# A Minibinder Against a Flavobacteriales Four-Helix Bundle Protein

Target, a four-helix bundle protein from Flavobacteriales (possibly a single domain): MAENFENFKVYQLTLILTKNIFELLSNEALQKEFELSNQLKRAILSISNNIAEGSEYNSNIQFVRFLKYAKGSCAEVRNMLNICEKIYQIDVEQLQKDCKEISVQLSKFIDYLKITSHKKTSNSRN

Starting binder, 86 residues: SVPRLTEEELAELAAVMAEAMEKFGRPDLAREFLAAYRRGDRKAMRDVIFEFLADNELPIKTYNFINSREDGDLILSYLKRFLEED

A model of the two together, with the target as the first chain:
């Protein structure tokens, strides 16, 4: 079976977070906050979209770029979860933890790809 | 500037990397890699790893293989430290 983005741990974690964020948006405190909800939906969907799109290029350097875009979207999600907590008094602690874990996993994947894909075979060969 | 892998850490990394080389169709490299490990030749071990990962698909496949393990984060940290010794 060919490896694909659905098998990545970080992609699977992102889909779980996406489901839980869509459930968060059913919270009554957020029912009339249409712009916040739309921005949060865009940001969370952007994480998995960037992972998926980046994995399809025949270039691990390009994949790193898309993983960095996904990490930026994690920051947007984290910001909006902070808004839910601080302004709307919603308990989002687990969602905040899950978002941070995804960011960590993206950073680890980025670092791995940089060191394994950018290095030439060792040295001195001209 | 991370410290070099201990002998125990290197043994764990070597087992996982040889398994990956076998899984992805390079038992020849797995044998060369383990021979380098047994003689203590860290540079040769890194050279085999980079030869194994030369195809664009293999870094991603190997990452997923390692990261699917319960100790995947730890093994990936060993790999990063080991490759940075070069």
């Amino acid at each position: 079976m060919a490896e694909n983005f659905e098998n990545f741990k970080v992609y699977q974690l992102t889909l779980i977070l996406t489901k839980n964020i869509f459930e968060l948006l059913s919270n009554e405190a957020l029912q009339k906050e249409f712009e916040l909800s739309n921005q949060l939906k865009r940001a969370i969907l952007s994480i998995s979209n960037n992972i998926a799109e980046g994995s399809e290029y025949n270039s691990n350097i390009q994949f790193v770029r898309f993983l960095k875009y996904a990490k930026g979207s994690c920051a947007e999600v984290r910001n909006m979860l902070n808004i839910c907590e601080k302004i709307y008094q919603i308990d989002v602690e687990q969602l905040q933890k899950d978002c941070k874990e995804i960011s960590v996993q993206l950073s680890k994947f980025i670092d791995y790809l940089k060191i394994t894909s950018h290095k030439k075979t060792s040295n001195s060969r001209n | 500037s991370v410290p070099r892998l201990t002998e125990e850490e290197l043994a764990e990394l070597a087992a996982v990397m040889a398994e990956a080389m076998e899984k992805f169709g390079r038992p020849d490299l797995a044998r060369e890699f383990l021979a380098a490990y047994r003689r203590g030749d860290r540079k040769a071990m890194r050279d085999v790893i980079f030869e194994f990962l030369a195809d664009n698909e293999l870094p991603i496949k190997t990452y997923n293989f390692i990261n699917s393990r319960e100790d995947g984060d730890l093994i990936l940290s060993y790999l990063k430290r080991f490759l940075e010794e070069d």

The site combined the target's N-terminal segment, the region around N60 and F63, and the helix bearing K108, F109, Y112, I115 and T116. The starting binder met it mainly with helices 3, 4 and 5. All structures and effects described here came from a prediction model, and real binding may differ.

Each variant was built on and compared with the reference, the best design up to that point. Substitutions always name binder residues.

## Helix 4 and its surroundings

The first variant was I60F/N67T/E84M. Binder I60 had packed against target F8, N60 and F63, while N67 lay against target K9 and E84 grazed target I115. The calculation disfavored the variant. F60 kept target F63 but traded its other partners for M1 and L113, T67 drew back from K9, and M84 settled on I115. The ring may have fitted poorly where isoleucine had sat, though its effect was not isolated.

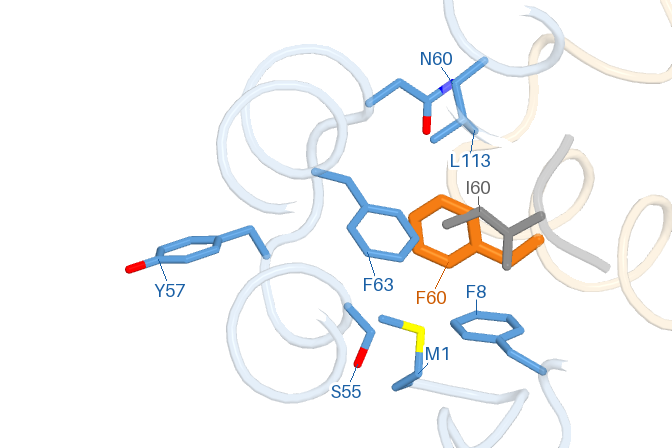
I60F near target F8, N60, F63 and L113, with the old side chain gray, the new one orange and target residues blue. In every panel, a dashed line is a polar contact in that particular model; the discussion ignores those that don't recur across predictions.

In D47S/P59N, the aspartate had no steady partner, and the proline made only a backbone hydrogen bond to target Y112. This pair was favored and became the reference. N59 kept that bond, packed on Y112 and added side-chain hydrogen bonds to target Y112 and T116. S47 touched target R125. Elsewhere, binder N56 engaged target N60 more closely, while binder N64 and N67 lost packing on target N7 and K9. An amide can donate and accept hydrogen bonds, unlike the proline ring, and plausibly supplied much of the gain.

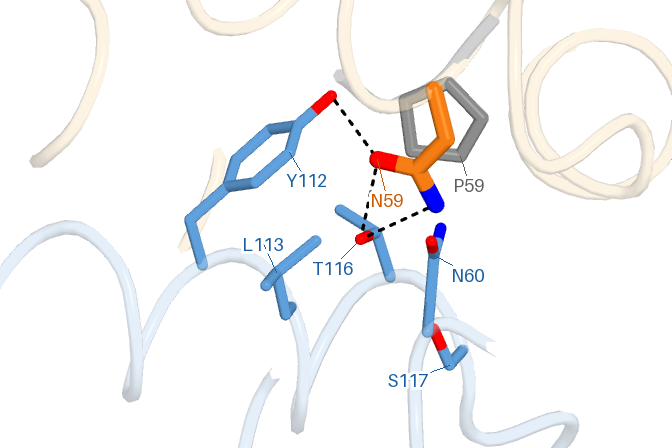
P59N beside target N60, Y112 and T116.

L29M/E32R altered helix 2, where L29 brushed target R125 and E32 formed a salt bridge with it. The calculation was indifferent, and the reference stood. Neither new residue held a target contact, suggesting that this salt bridge was dispensable.

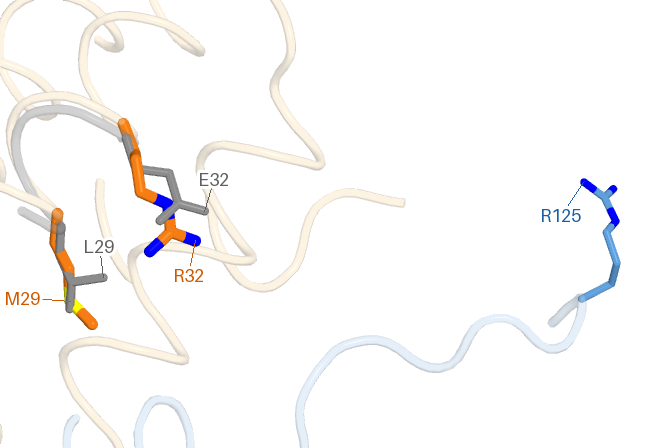
L29M and E32R with target R125.

K43A/Y63I replaced a lysine that skimmed target S124 and a tyrosine packed against target F109 and Y112. It was strongly disfavored. The model could no longer place the binder with confidence, so no new contacts could be read. A short, β-branched isoleucine may have been unable to replace the ring's broad surface, although K43A could have contributed.

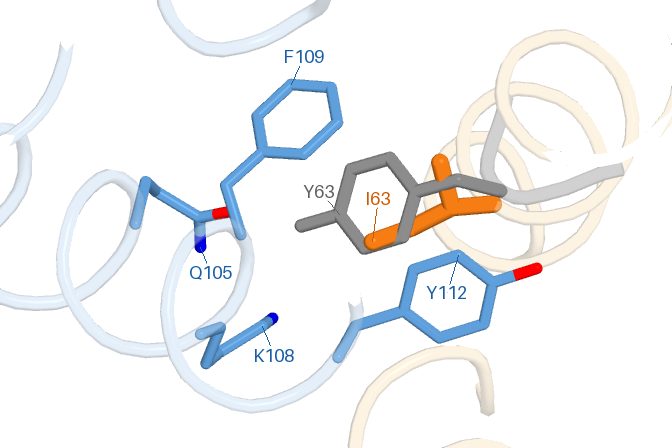
Y63I with target K108, F109 and Y112.

## The hydrophobic contacts of helices 4 and 5

E32N/I60F/L79I changed the salt bridge to target R125, the isoleucine on target F8 and F63, and a leucine resting on target Y112. The result was disfavored. F60 retained both partners and reached target L113, whereas N32 and I79 made no steady contact. Poor fit at position 60 or lost packing at 79 could each have been responsible.

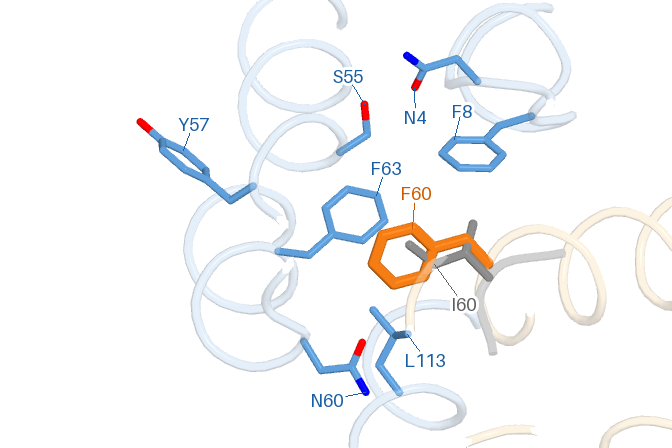
I60F among target F8, F63 and L113.

Next came I60N/L83Q, at residues that packed on target F8 and F63 and on target I115, respectively. The calculation disfavored it. N60 of the binder stayed against both rings, but Q83 only grazed I115. Binder N67 gained a hydrogen bond to target K108, and binder N56 lost its packing on target N60. Amides facing nonpolar surfaces probably gave up water without adequate compensation.

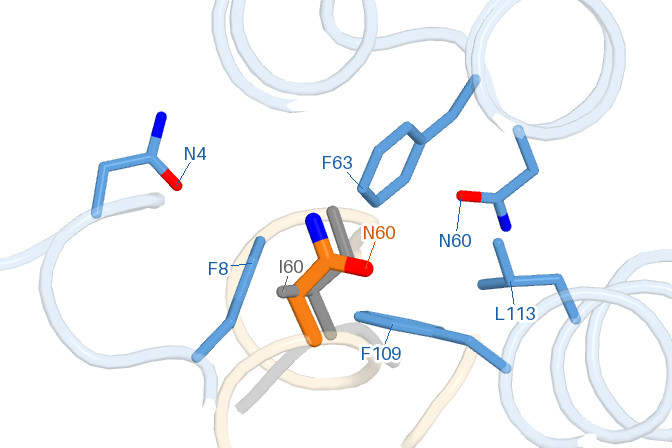
I60N near target F8, F63 and F109.

## The flanks and the target's C-terminal region

Both residues replaced in S47Q/E51W had contacted target R125, the serine by packing and the glutamate through a salt bridge. This variant was disfavored. Neither replacement kept a steady contact. The larger side chains may have suited this edge poorly, but their effects could not be separated.

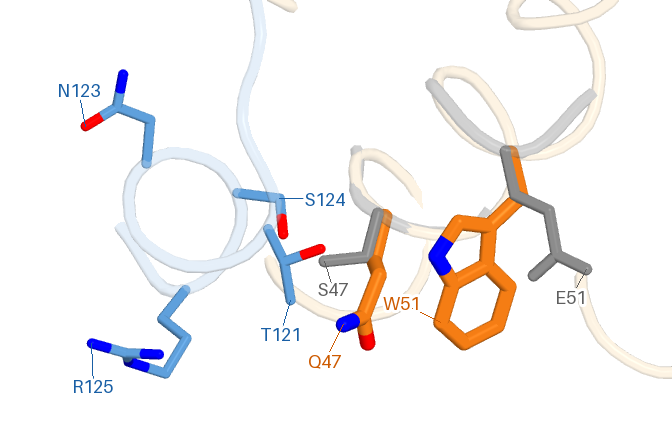
S47Q and E51W near target N123, S124 and R125.

E32Y/L79A removed the glutamate paired with target R125 and the leucine on target Y112. It too was disfavored by the calculation. Both positions lost contact. Because E32 had already been replaced without evident cost, the likelier cause was an alanine too short to reach Y112.

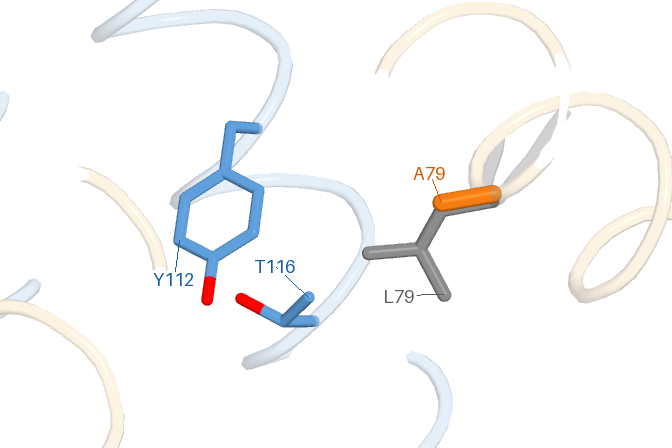
L79A with target Y112 and T116.

In E32W/F50Y, the same glutamate changed along with a phenylalanine lying on target T116 and H118. The calculation showed no clear preference, and neither substitution was retained. W32 had no steady partner, and Y50 packed on target K119 instead. This edge apparently accommodated either ring.

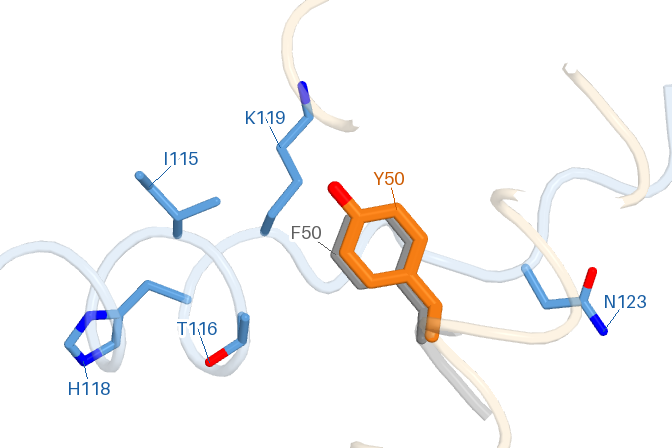
F50Y near target T116, H118 and K119.

## The face around target Y112

I60L/Y63Q changed the residues packed on target F8 and F63 and on target F109 and Y112. The pair was disfavored. L60 nevertheless added contacts with target E3, N60 and F109, and Q63 kept the tyrosine's partners, with a backbone hydrogen bond to Y112. The contacts alone did not explain the loss; isoleucine's shape or the aromatic surface may have mattered.

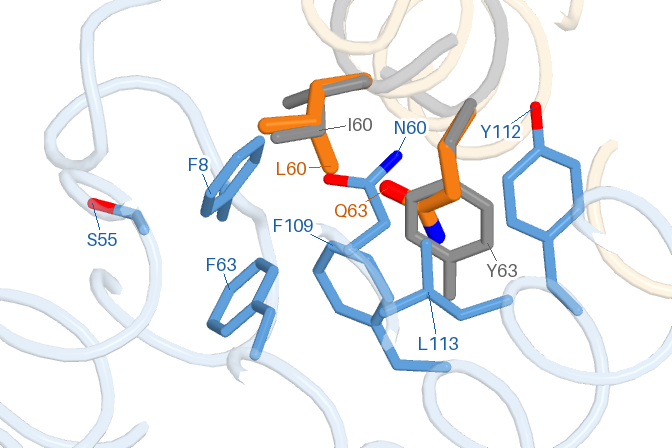
I60L and Y63Q among target F8, F63, F109 and Y112.

N59A/Y63F removed the amide bonded to target Y112 and T116 and the hydroxyl of the tyrosine lying on F109 and Y112. The calculation disfavored the combination. A59 retained only the backbone bond, and binder N56 lost its packing on target N60. F63 of the binder kept both aromatic partners and added target K108, so the missing amide seemed the likelier cause.

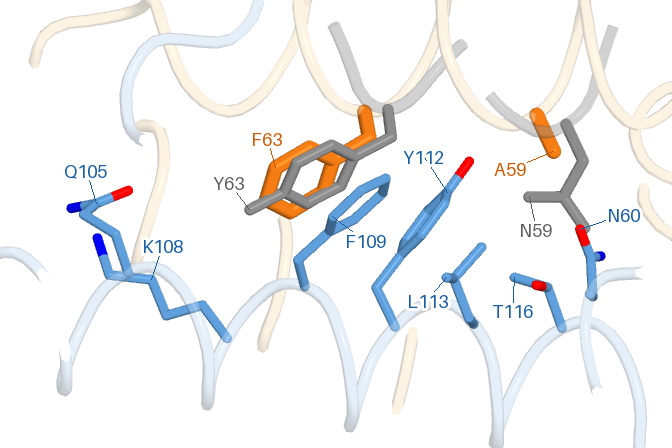
N59A and Y63F with target F109, Y112 and T116.

E32K/N59D/L79A altered the salt bridge to target R125, the amide bonded to Y112 and T116, and the leucine on Y112. This variant was disfavored. D59 kept hydrogen bonds to both residues and added one to target N60, which binder N56 no longer bonded. K32 and A79 made no steady contact. L79A, shared with an earlier disfavored variant, might have sufficed, so the merit of aspartate remained uncertain.

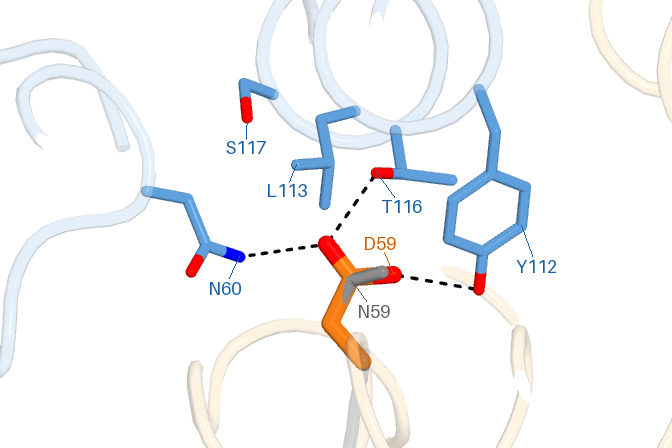
N59D beside target N60, Y112 and T116.

V48Q/T62I/E85W involved a valine against target R125, a threonine grazing target Y112 and a glutamate grazing target K120. It was heavily disfavored. Q48 and W85 had no steady partners, and I62 still only brushed Y112. Such small contact changes did not account for so large an effect; the binder's own packing may have been disturbed.

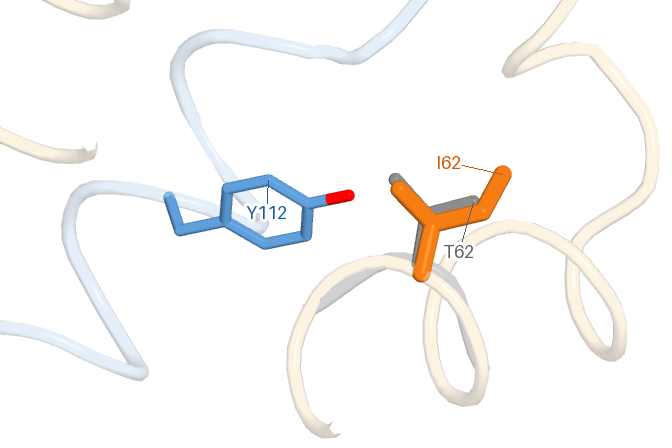
T62I next to target Y112.

## The rim near target E3 and N60

E32Q/E51S/K61T replaced both glutamates paired with target R125 and a lysine glancing off target E3. The calculation rated it about level with the reference, which was kept. Both salt bridges vanished, and T61 lightly touched target M1 and E3. Binder N64 gained packing on E3, while N56 lost its hydrogen bond to target N60. The exposed ion pairs probably contributed little.

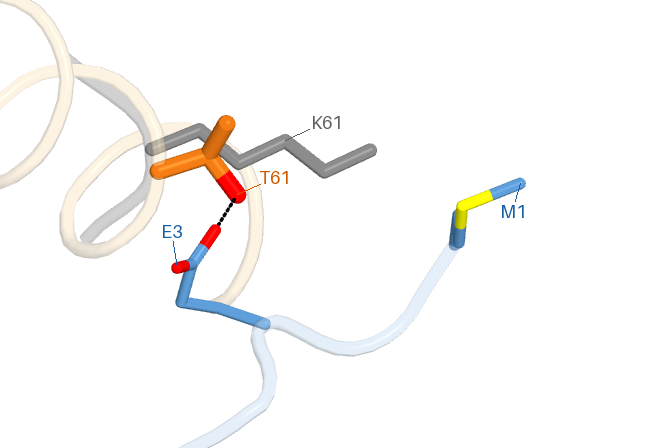
K61T near target M1 and E3.

In N56H/E85D, the asparagine had packed on and hydrogen-bonded to target N60, and the glutamate had grazed target K120. The variant was neither favored nor disfavored, and was not carried forward. H56 kept the bond, added one to the backbone of target Y57, and packed along target N58, S59 and N60. D85 had no steady partner, and binder K80 lost its packing on target I115. Gains and losses may have offset each other.

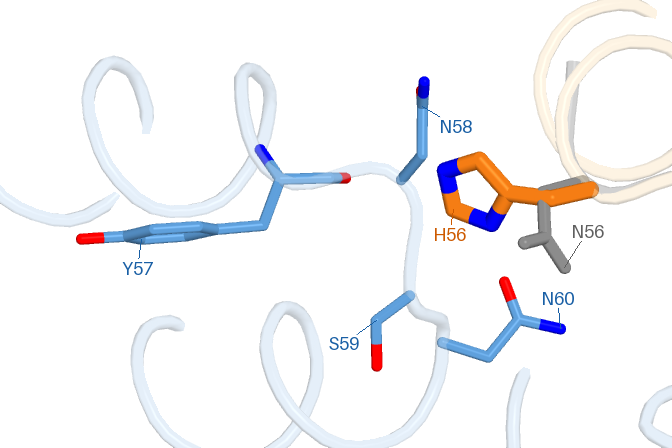
N56H beside target Y57, N58, S59 and N60.

T6S/N56R/N64Q changed a loop threonine without steady contacts, the asparagine on target N60, and another packed on target F8. The calculation favored it, making it the reference. R56 formed a salt bridge with target E3, hydrogen-bonded to target N60 and the backbones of S55 and Y57, and packed on N58 and N60. Q64 stayed on F8 and bonded to the backbone of target N7, while S6 remained out of contact. The longer side chains plausibly reached polar groups that the asparagines could not, though neither was tested alone.

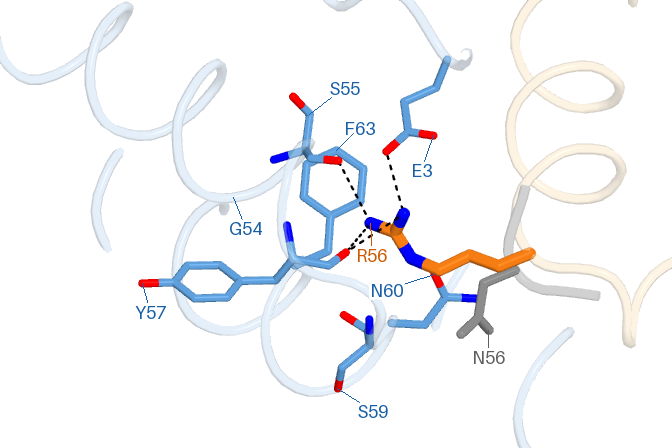
N56R among target E3, S55, Y57 and N60.

## The complete interface

The best design overall carried T6S/D47S/N56R/P59N/N64Q. It was strongly favored over the start, and its interface was predicted with confidence.

Final binder: SVPRLSEEELAELAAVMAEAMEKFGRPDLAREFLAAYRRGDRKAMRSVIFEFLADRELNIKTYQFINSREDGDLILSYLKRFLEED

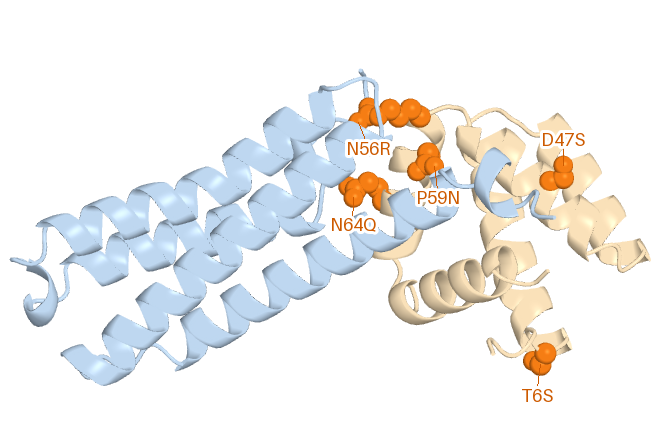
The final complex, with the target pale blue, the binder pale orange and side chains differing from the start as orange spheres.

The predictions favored a hydrophobic center: binder I60 against target F8 and F63, an aromatic residue at 63 against target F109 and Y112, and leucines at 79 and 83 against target Y112 and I115. Around it, they favored polar side chains with specific partners. These were asparagine at 59 for target Y112 and T116, arginine at 56 for target E3 and the backbone near Y57, and glutamine at 64 for the backbone of target N7. Salt bridges to target R125 appeared optional.

The substitutions to avoid, all judged in combination with others, were phenylalanine, leucine or asparagine at 60, non-aromatic residues at 63, alanine at 59, and residues at 79 or 83 that lost the leucines' packing. Additional contacts alone did not ensure better predicted binding.